Mutating a minibinder against a Pseudomonas aeruginosa DUF1949 protein

A phenylalanine on a helix was the most distinctive residue of this site, which also took in a tyrosine-bearing strand and the loop after it. The target was a DUF1949 domain-containing protein from Pseudomonas aeruginosa, possibly just one domain of it, and the binder was a 93-residue helical minibinder.

Target sequence: DVYKRQRFACAFADHALLKARSLALGASVAAEDYGADGVVLTLELPVARFEALQALLVDLSRGQVRLQRLDA

Starting binder: SEYLSSSELKDQVLDTLKKIAEHLDEIIEKSSTRELRKMSKDLYIAGKSQKASLKELKKLEGKEDEAEEDVKEIREEEEPISNFIEAVIEKRQ

This is the structural model for those sequences.
Amino acid sequence: DVYKRQRFACAFADHALLKARSLALGASVAAEDYGADGVVLTLELPVARFEALQALLVDLSRGQVRLQRLDA
Amino acid sequence: SEYLSSSELKDQVLDTLKKIAEHLDEIIEKSSTRELRKMSKDLYIAGKSQKASLKELKKLEGKEDEAEEDVKEIREEEEPISNFIEAVIEKRQ
């Protein structure tokens, strides 16, 4: 599988669920940045899984969370 | 699959809280008092929602008898975070 770095930001309320679902889709966590307004996750994710995770994140966050592909 | 067990939810909630606690000094250093008040409120709301979801999942799994201890375990991780943030807010006033 080809892995690419992806990033999303989420509120604390969503973090546990979105992280767990990301891991279940085969992501690994490359970094987490904890701030006062929530968490920014940087993930390594198979390219084949991008659309599935994107749809899941959008659905579970009611449109507030979207994946951003990183250049690296 | 897309199913999340109550055990998986509990583990991720606890992991999140432990990571917040680990980074809390840095968060406070970089945050205004207004941002910390919002953080405290957001964590309270998140914690209520997460504990409610955990109780519901435990009920669906036939494990309702475990729910009180799981909630207590989560609260034990929440309380030091909340207390520290509130102390900083009060000290800055």

Every structure and every change in binding described here was computed, and none was measured.

In the starting model, binder helices 1 and 2 met the target around Phe12 and Tyr34, while the binder's N-terminal loop lay by target Ala20 and Arg21. Each candidate was made from the parent sequence, meaning the best design up to that point, and compared with it.

1. Here's the takeaway for I20E: predicted binding deteriorated sharply. Ile20, on binder helix 1, had rested against target Phe12 and Tyr34, and with glutamate there the complex could not be modelled reliably. Burying a carboxylate against aromatic rings strips it of water without offering a countercharge, which was the likely problem. The mutation was dropped.

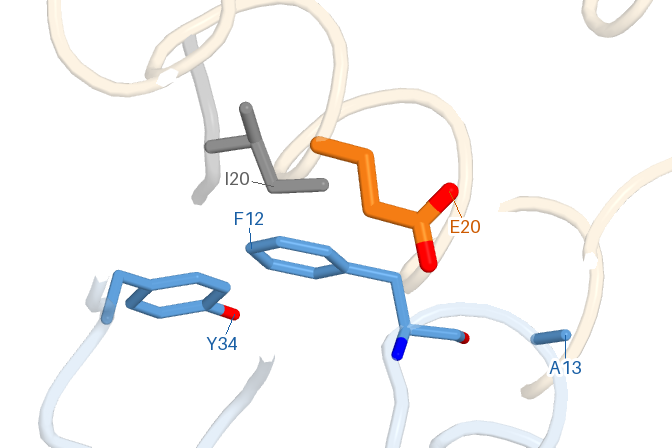
I20E beside target Phe12, Ala13 and Tyr34, with the old side chain in gray, the new one in orange and the target's residues in blue. Throughout, dashed lines are the polar contacts of just the one model drawn; the description keeps to bonds found in a majority of the models.

2. E2R left the design an about equally good binder in the prediction. In the binder's N-terminal loop, Glu2 had made a backbone hydrogen bond to target Arg21, whereas Arg2 leaned on target Leu17. One modest contact seems to have replaced another, and the parent sequence stayed.

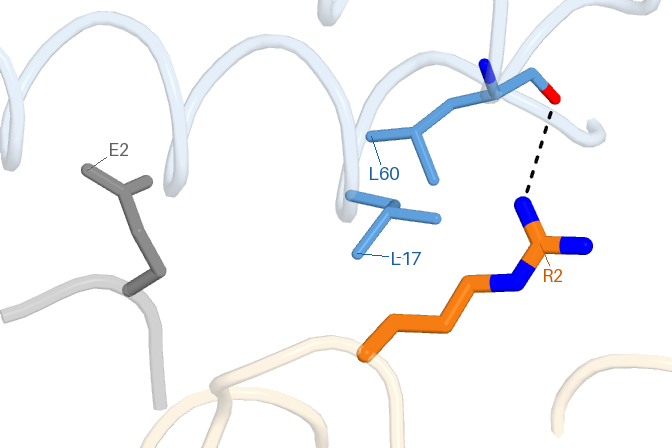
E2R with target Leu17 and Leu60, the old binder laid onto the new pose.

3. In the M39S variant, predicted recognition of the target was much poorer. Met39 had reached from binder helix 2 to target Phe12 and Ala36, and the candidate had no dependable binding arrangement. Serine was probably too short and polar to cover that nonpolar surface, so methionine remained.

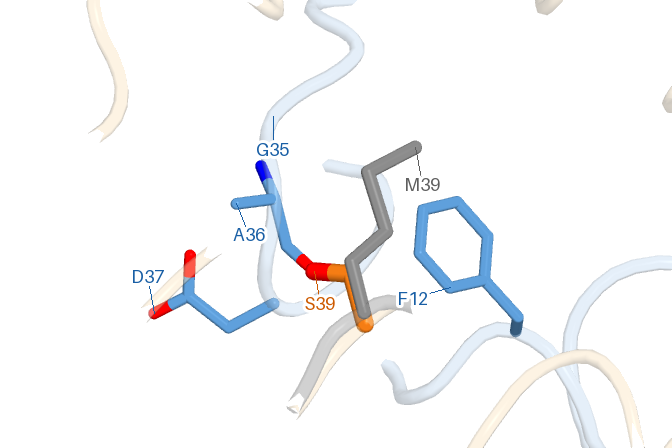
M39S laid onto the earlier design's pose, with target Phe12, Gly35, Ala36 and Asp37.

4. In the variant with Q12A, E35Q and E73K, the modelled interaction with the target was strengthened. On binder helix 1, Gln12 had touched target Ala16 and Ala20, and alanine kept only Ala16. Gln35, on binder helix 2, grazed target Ala36 and now Asp37, while position 73 on helix 3 had no lasting contact either way. Binder Asp15 no longer sat close to the like charge of target Glu32, and binder Gln50 lost its hydrogen bond to the target's Phe12 backbone. Less repulsion from the target's acidic residues may have helped, but no single mutation could be credited. This became the parent sequence.

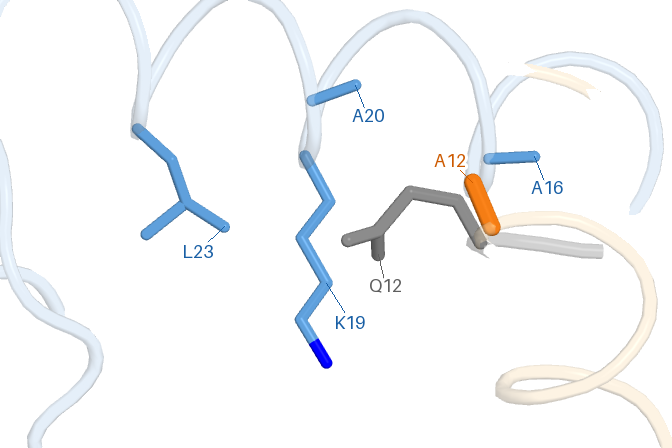
Q12A with target Ala16, Lys19, Ala20 and Leu23.

5. For I27H, the takeaway was a steep fall in predicted binding. Ile27 on binder helix 1 had covered target Tyr34, Gly35 and Ala36, and histidine gave no trustworthy complex. That stretch offered a ring, backbone and a methyl group, which presumably suited a branched hydrocarbon better than a polar imidazole. Isoleucine was retained.

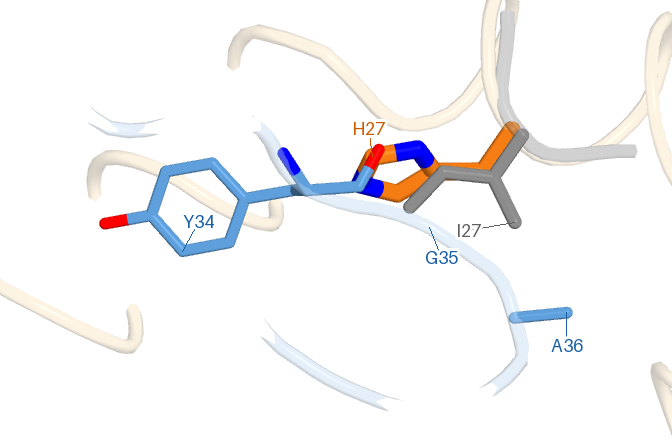
I27H with target Tyr34, Gly35 and Ala36.

6. L43A left the design a weaker binder, as modelled. Leu43 on binder helix 2 had pressed against target Phe12, which alanine did not reach, and the binder shifted. Its Ile27 traded target Gly35 for Phe12, its Ile20 left Tyr34, and its Leu4 left Leu17. New hydrogen bonds from binder Gln35 to target Asp37 and from binder Gln50 to the target's Ala13 backbone apparently did not compensate. The candidate was set aside.

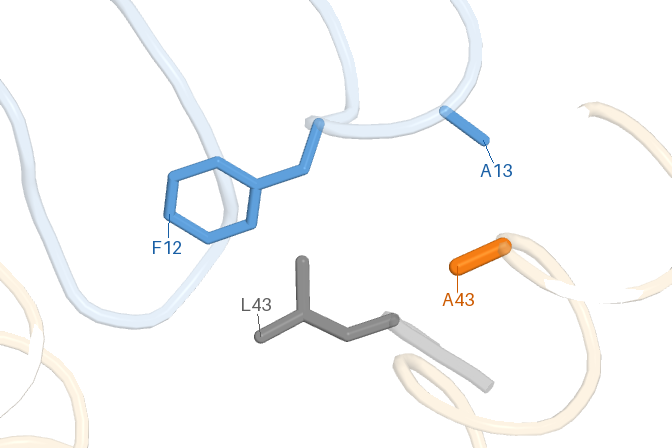
L43A with target Phe12 and Ala13.

7. With E2N, A12V and L43F, computed recognition of the target was poorer. Binder Asn2 kept the backbone hydrogen bond to target Arg21, and Val12 extended its contact from target Ala16 to Lys19 and Ala20. However, binder Phe43 lost hold of target Phe12, binder Leu4 left target Leu17, and the Lys19 residues of both chains brought their positive charges close. The loss at position 43 echoed L43A, although the three mutations could not be separated. None was kept.

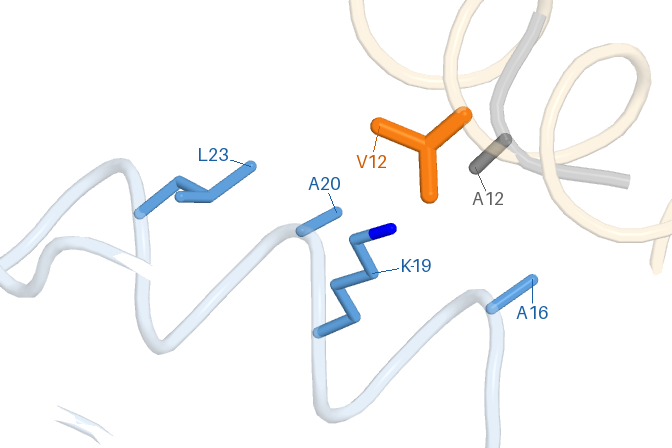
A12V with target Ala16, Lys19, Ala20 and Leu23.

8. In the T16E variant, the predicted interaction was essentially preserved. Like Thr16 on binder helix 1, glutamate lay against target His15 and hydrogen-bonded to it, and binder Ala46 picked up target Phe12. Having a polar partner may be why a carboxylate was tolerated here and not at position 20. The parent sequence was unchanged.

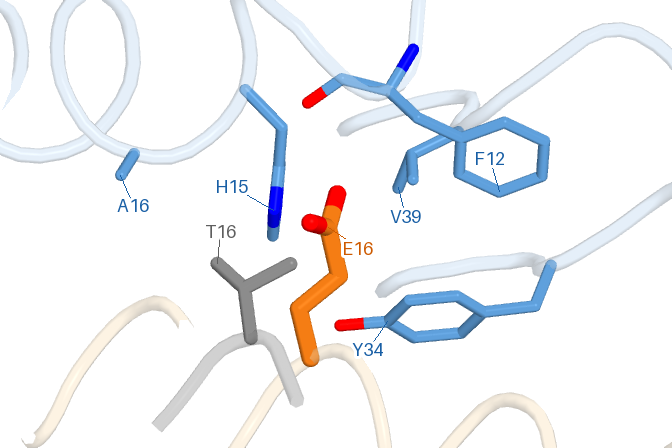
T16E with target Phe12, His15, Ala16, Tyr34 and Val39.

9. Here's the takeaway for A46G: predicted binding held roughly steady. Ala46 on binder helix 2 had sat against target Ala13, which glycine only brushed. Binder Gln50 gained a hydrogen bond to that residue's backbone, perhaps offsetting the missing methyl group. Alanine stayed in the parent sequence.

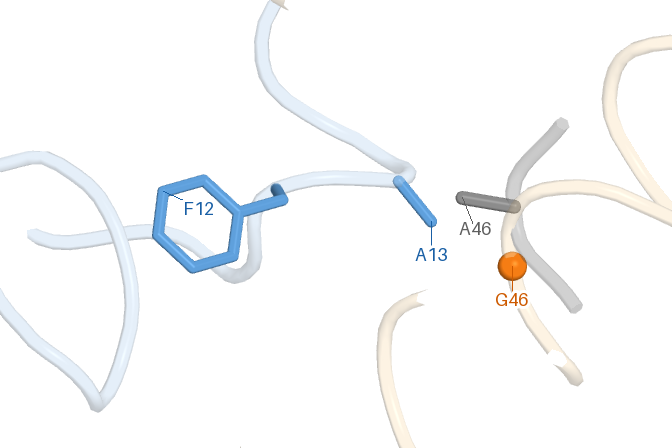
A46G with target Phe12 and Ala13.

10. Y3F, T16Y and A46Y left the design a far weaker binder by prediction. Binder Tyr3 had only skimmed target Arg21, but Thr16 and Ala46 had fitted against target His15 and Ala13, respectively. Tyrosines replacing those small residues may have crowded the interface, though no reliable complex emerged to show it. All three mutations were discarded.

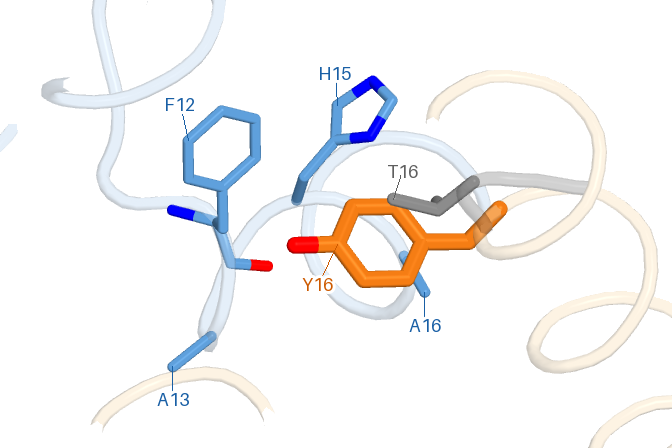
T16Y with target Phe12, Ala13, His15 and Ala16.

11. In the T16M variant, predicted recognition of the target was better. Methionine gave up threonine's hydrogen bond to target His15, but still lay against that ring and also reached target Phe12. Binder Ala46 now touched Phe12 too, and Gln50 regained its hydrogen bond to that residue's backbone. In exchange, binder Ile20 and His23 came off target Tyr34, and binder Asp15 lost its salt bridge with target Lys19 and neared Glu32. Enclosing the phenylalanine with a flexible, nonpolar chain seems to have outweighed these costs. This candidate became the parent sequence.

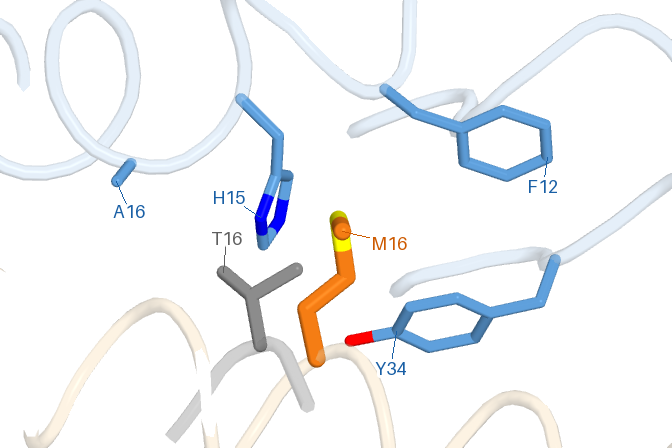
T16M with target Phe12, His15, Ala16 and Tyr34.

12. With Y3L, L43M and A46Q, the modelled interaction was greatly weakened. Binder position 3 lost its faint touch on target Arg21. Both Met43 and Gln46 lost target Phe12, although Gln46 kept Ala13, and binder Leu4 and Ala12 slipped off target Ala20 and Ala16, respectively. Binder His23 gained contact with target Tyr34 and Lys30 hydrogen-bonded to its backbone, plausibly too little to repay uncovering the phenylalanine. The parent sequence stood.

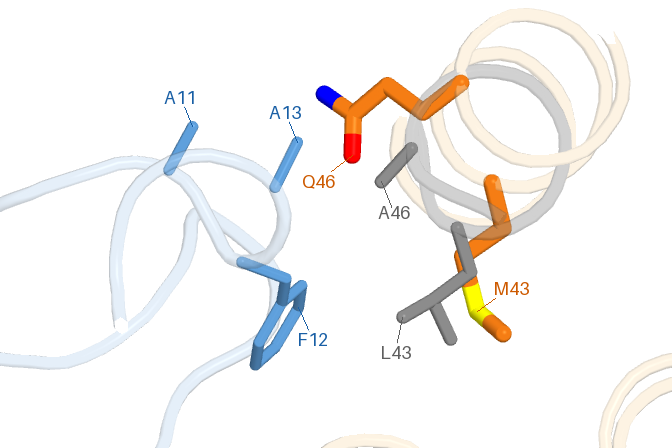
A46Q and L43M with target Ala11, Phe12 and Ala13.

13. The takeaway for L9F, D15R and L43K was that predicted binding deteriorated badly. On binder helix 1, Phe9 settled on target Ala16 and Leu17, where leucine had hardly reached Ala16, and Arg15 ended the like-charge pairing with target Glu32 without finding a partner. Binder Lys43 lost target Phe12, and Ala46 lost both Phe12 and Ala13. Binder Ile45 and Gln50 took up contact with those two, and Gln35 hydrogen-bonded to target Asp37. A charge replacing Leu43 was the likeliest culprit, though it was not tested alone. Nothing was carried forward.

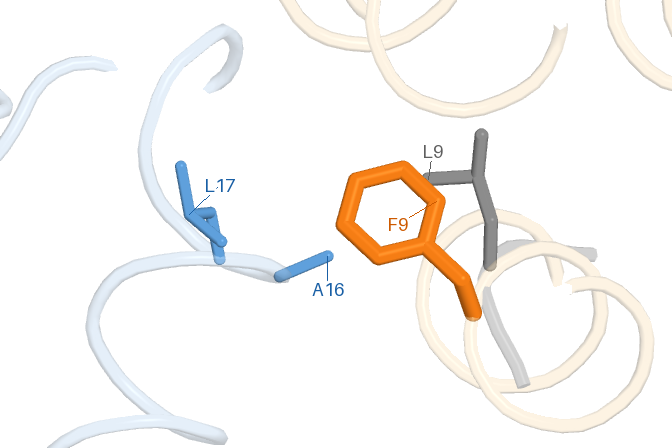
L9F with target Ala16 and Leu17.

14. Q35H, M39W and A46W left what was expected to be a much weaker binder. All lay on binder helix 2, where Gln35 had skirted target Ala36 and Asp37, Met39 had touched Phe12 and Ala36, and Ala46 had touched Phe12 and Ala13. The candidate could not be placed with confidence, possibly because two tryptophans overfilled the space around the phenylalanine. It was not adopted.

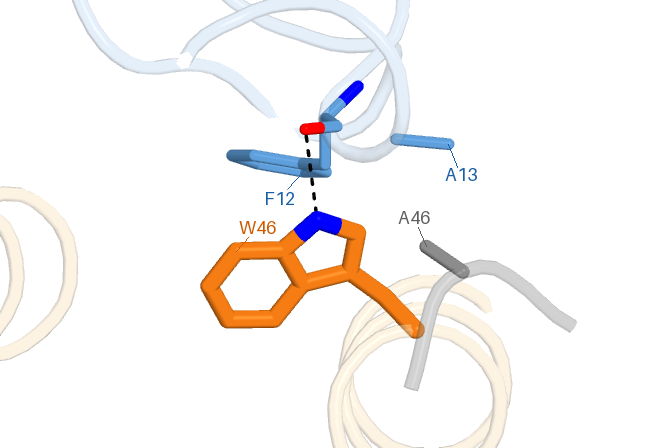
A46W with target Phe12 and Ala13.

15. In the K38R variant, predicted recognition was essentially intact. Lys38 on binder helix 2 had only grazed target Asp37, and arginine made no persistent contact. The salt bridge between binder Asp15 and target Lys19 returned without evident benefit. The result fitted a charge-preserving swap at the rim, and the parent sequence stayed.

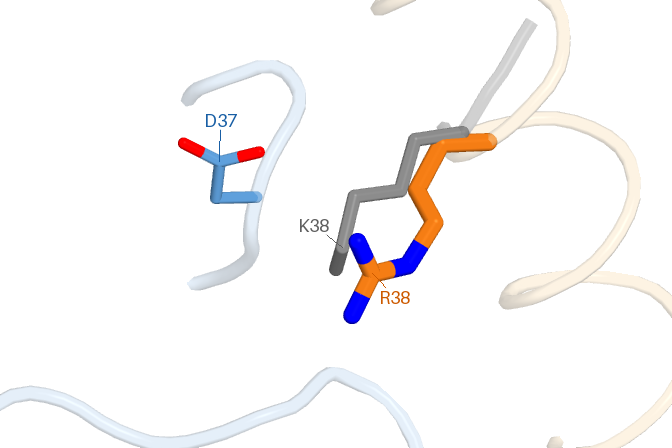
K38R with target Asp37.

16. With K19G, I27M and A46L, the computed interaction was weakened. Binder Lys19 had lain along target Tyr34, which glycine scarcely touched. Binder Met27 kept target Tyr34 and Gly35 but lost Ala36, while Leu46 kept Phe12 and Ala13. Binder Ile20 regained target Tyr34 and Asp15 its salt bridge, but binder Gln50 lost its hydrogen bond and Glu2 approached the like charge of target Asp59. Thinner cover over the strand and loop, or glycine loosening helix 1, could explain the decline. The mutations were dropped.

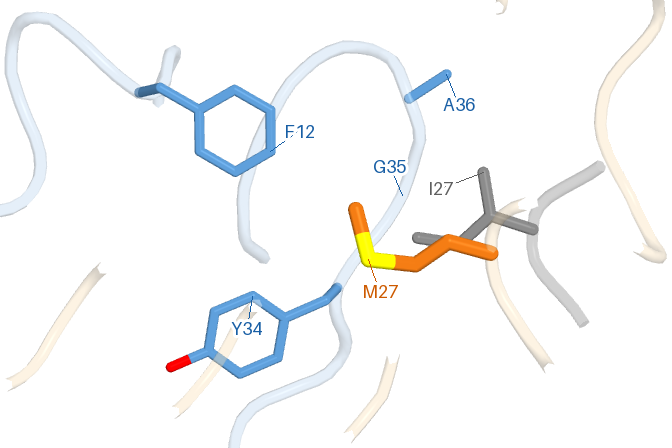
I27M with target Phe12, Tyr34, Gly35 and Ala36.

17. Here's the takeaway for L4K, I27N and A46G: predicted binding deteriorated severely. Leu4 in the binder's loop had covered target Ala16, Leu17 and Ala20, Ile27 had spanned target Tyr34 to Ala36, and Ala46 had met target Phe12 and Ala13. No credible complex remained. Since A46G alone was tolerated in an earlier parent sequence, suspicion fell mainly on the two polar replacements. The candidate was rejected.

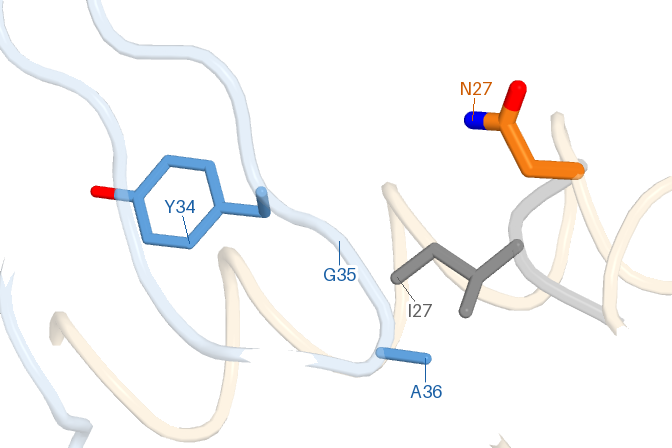
I27N laid onto the earlier design's pose, with target Tyr34, Gly35 and Ala36.

The best design overall was candidate 11, carrying Q12A, T16M, E35Q and E73K. It was predicted to bind far better than the start, with a confidently modelled interface.

Final binder: SEYLSSSELKDAVLDMLKKIAEHLDEIIEKSSTRQLRKMSKDLYIAGKSQKASLKELKKLEGKEDEAEEDVKKIREEEEPISNFIEAVIEKRQ

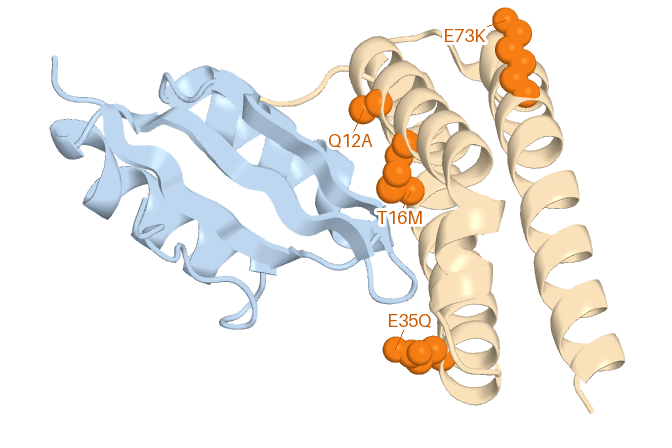
The whole final complex, with the target in pale blue, the binder in pale orange and the side chains that differ from the start as orange spheres.

Above all, the predictions favored a nonpolar pocket around target Phe12, built from binder Met16, Ile20, Met39, Leu43 and Ala46, with Gln50 hydrogen-bonding to the target backbone. Single mutations supported methionine at 16 and 39, isoleucine at 20 and leucine at 43, where every replacement lost the contact. On one flank, the models favored binder Ile27 over target Tyr34, Gly35 and Ala36, with binder Lys19 along the tyrosine. On the other, binder Leu4 and a small Ala12 met the target's helix around Ala16. The evidence for positions 4, 12 and 19 came only from combined mutations.

The changes to avoid were charged, polar or much shorter side chains at binder positions 20, 27, 39 and 43 and, less certainly, large aromatics at 16, 39 and 46. Peripheral positions 2 and 38 accepted arginine without a predicted gain. Extra hydrogen bonds did not rescue candidates that had lost nonpolar contacts, so the predictions favored a close hydrophobic fit around target Phe12 first.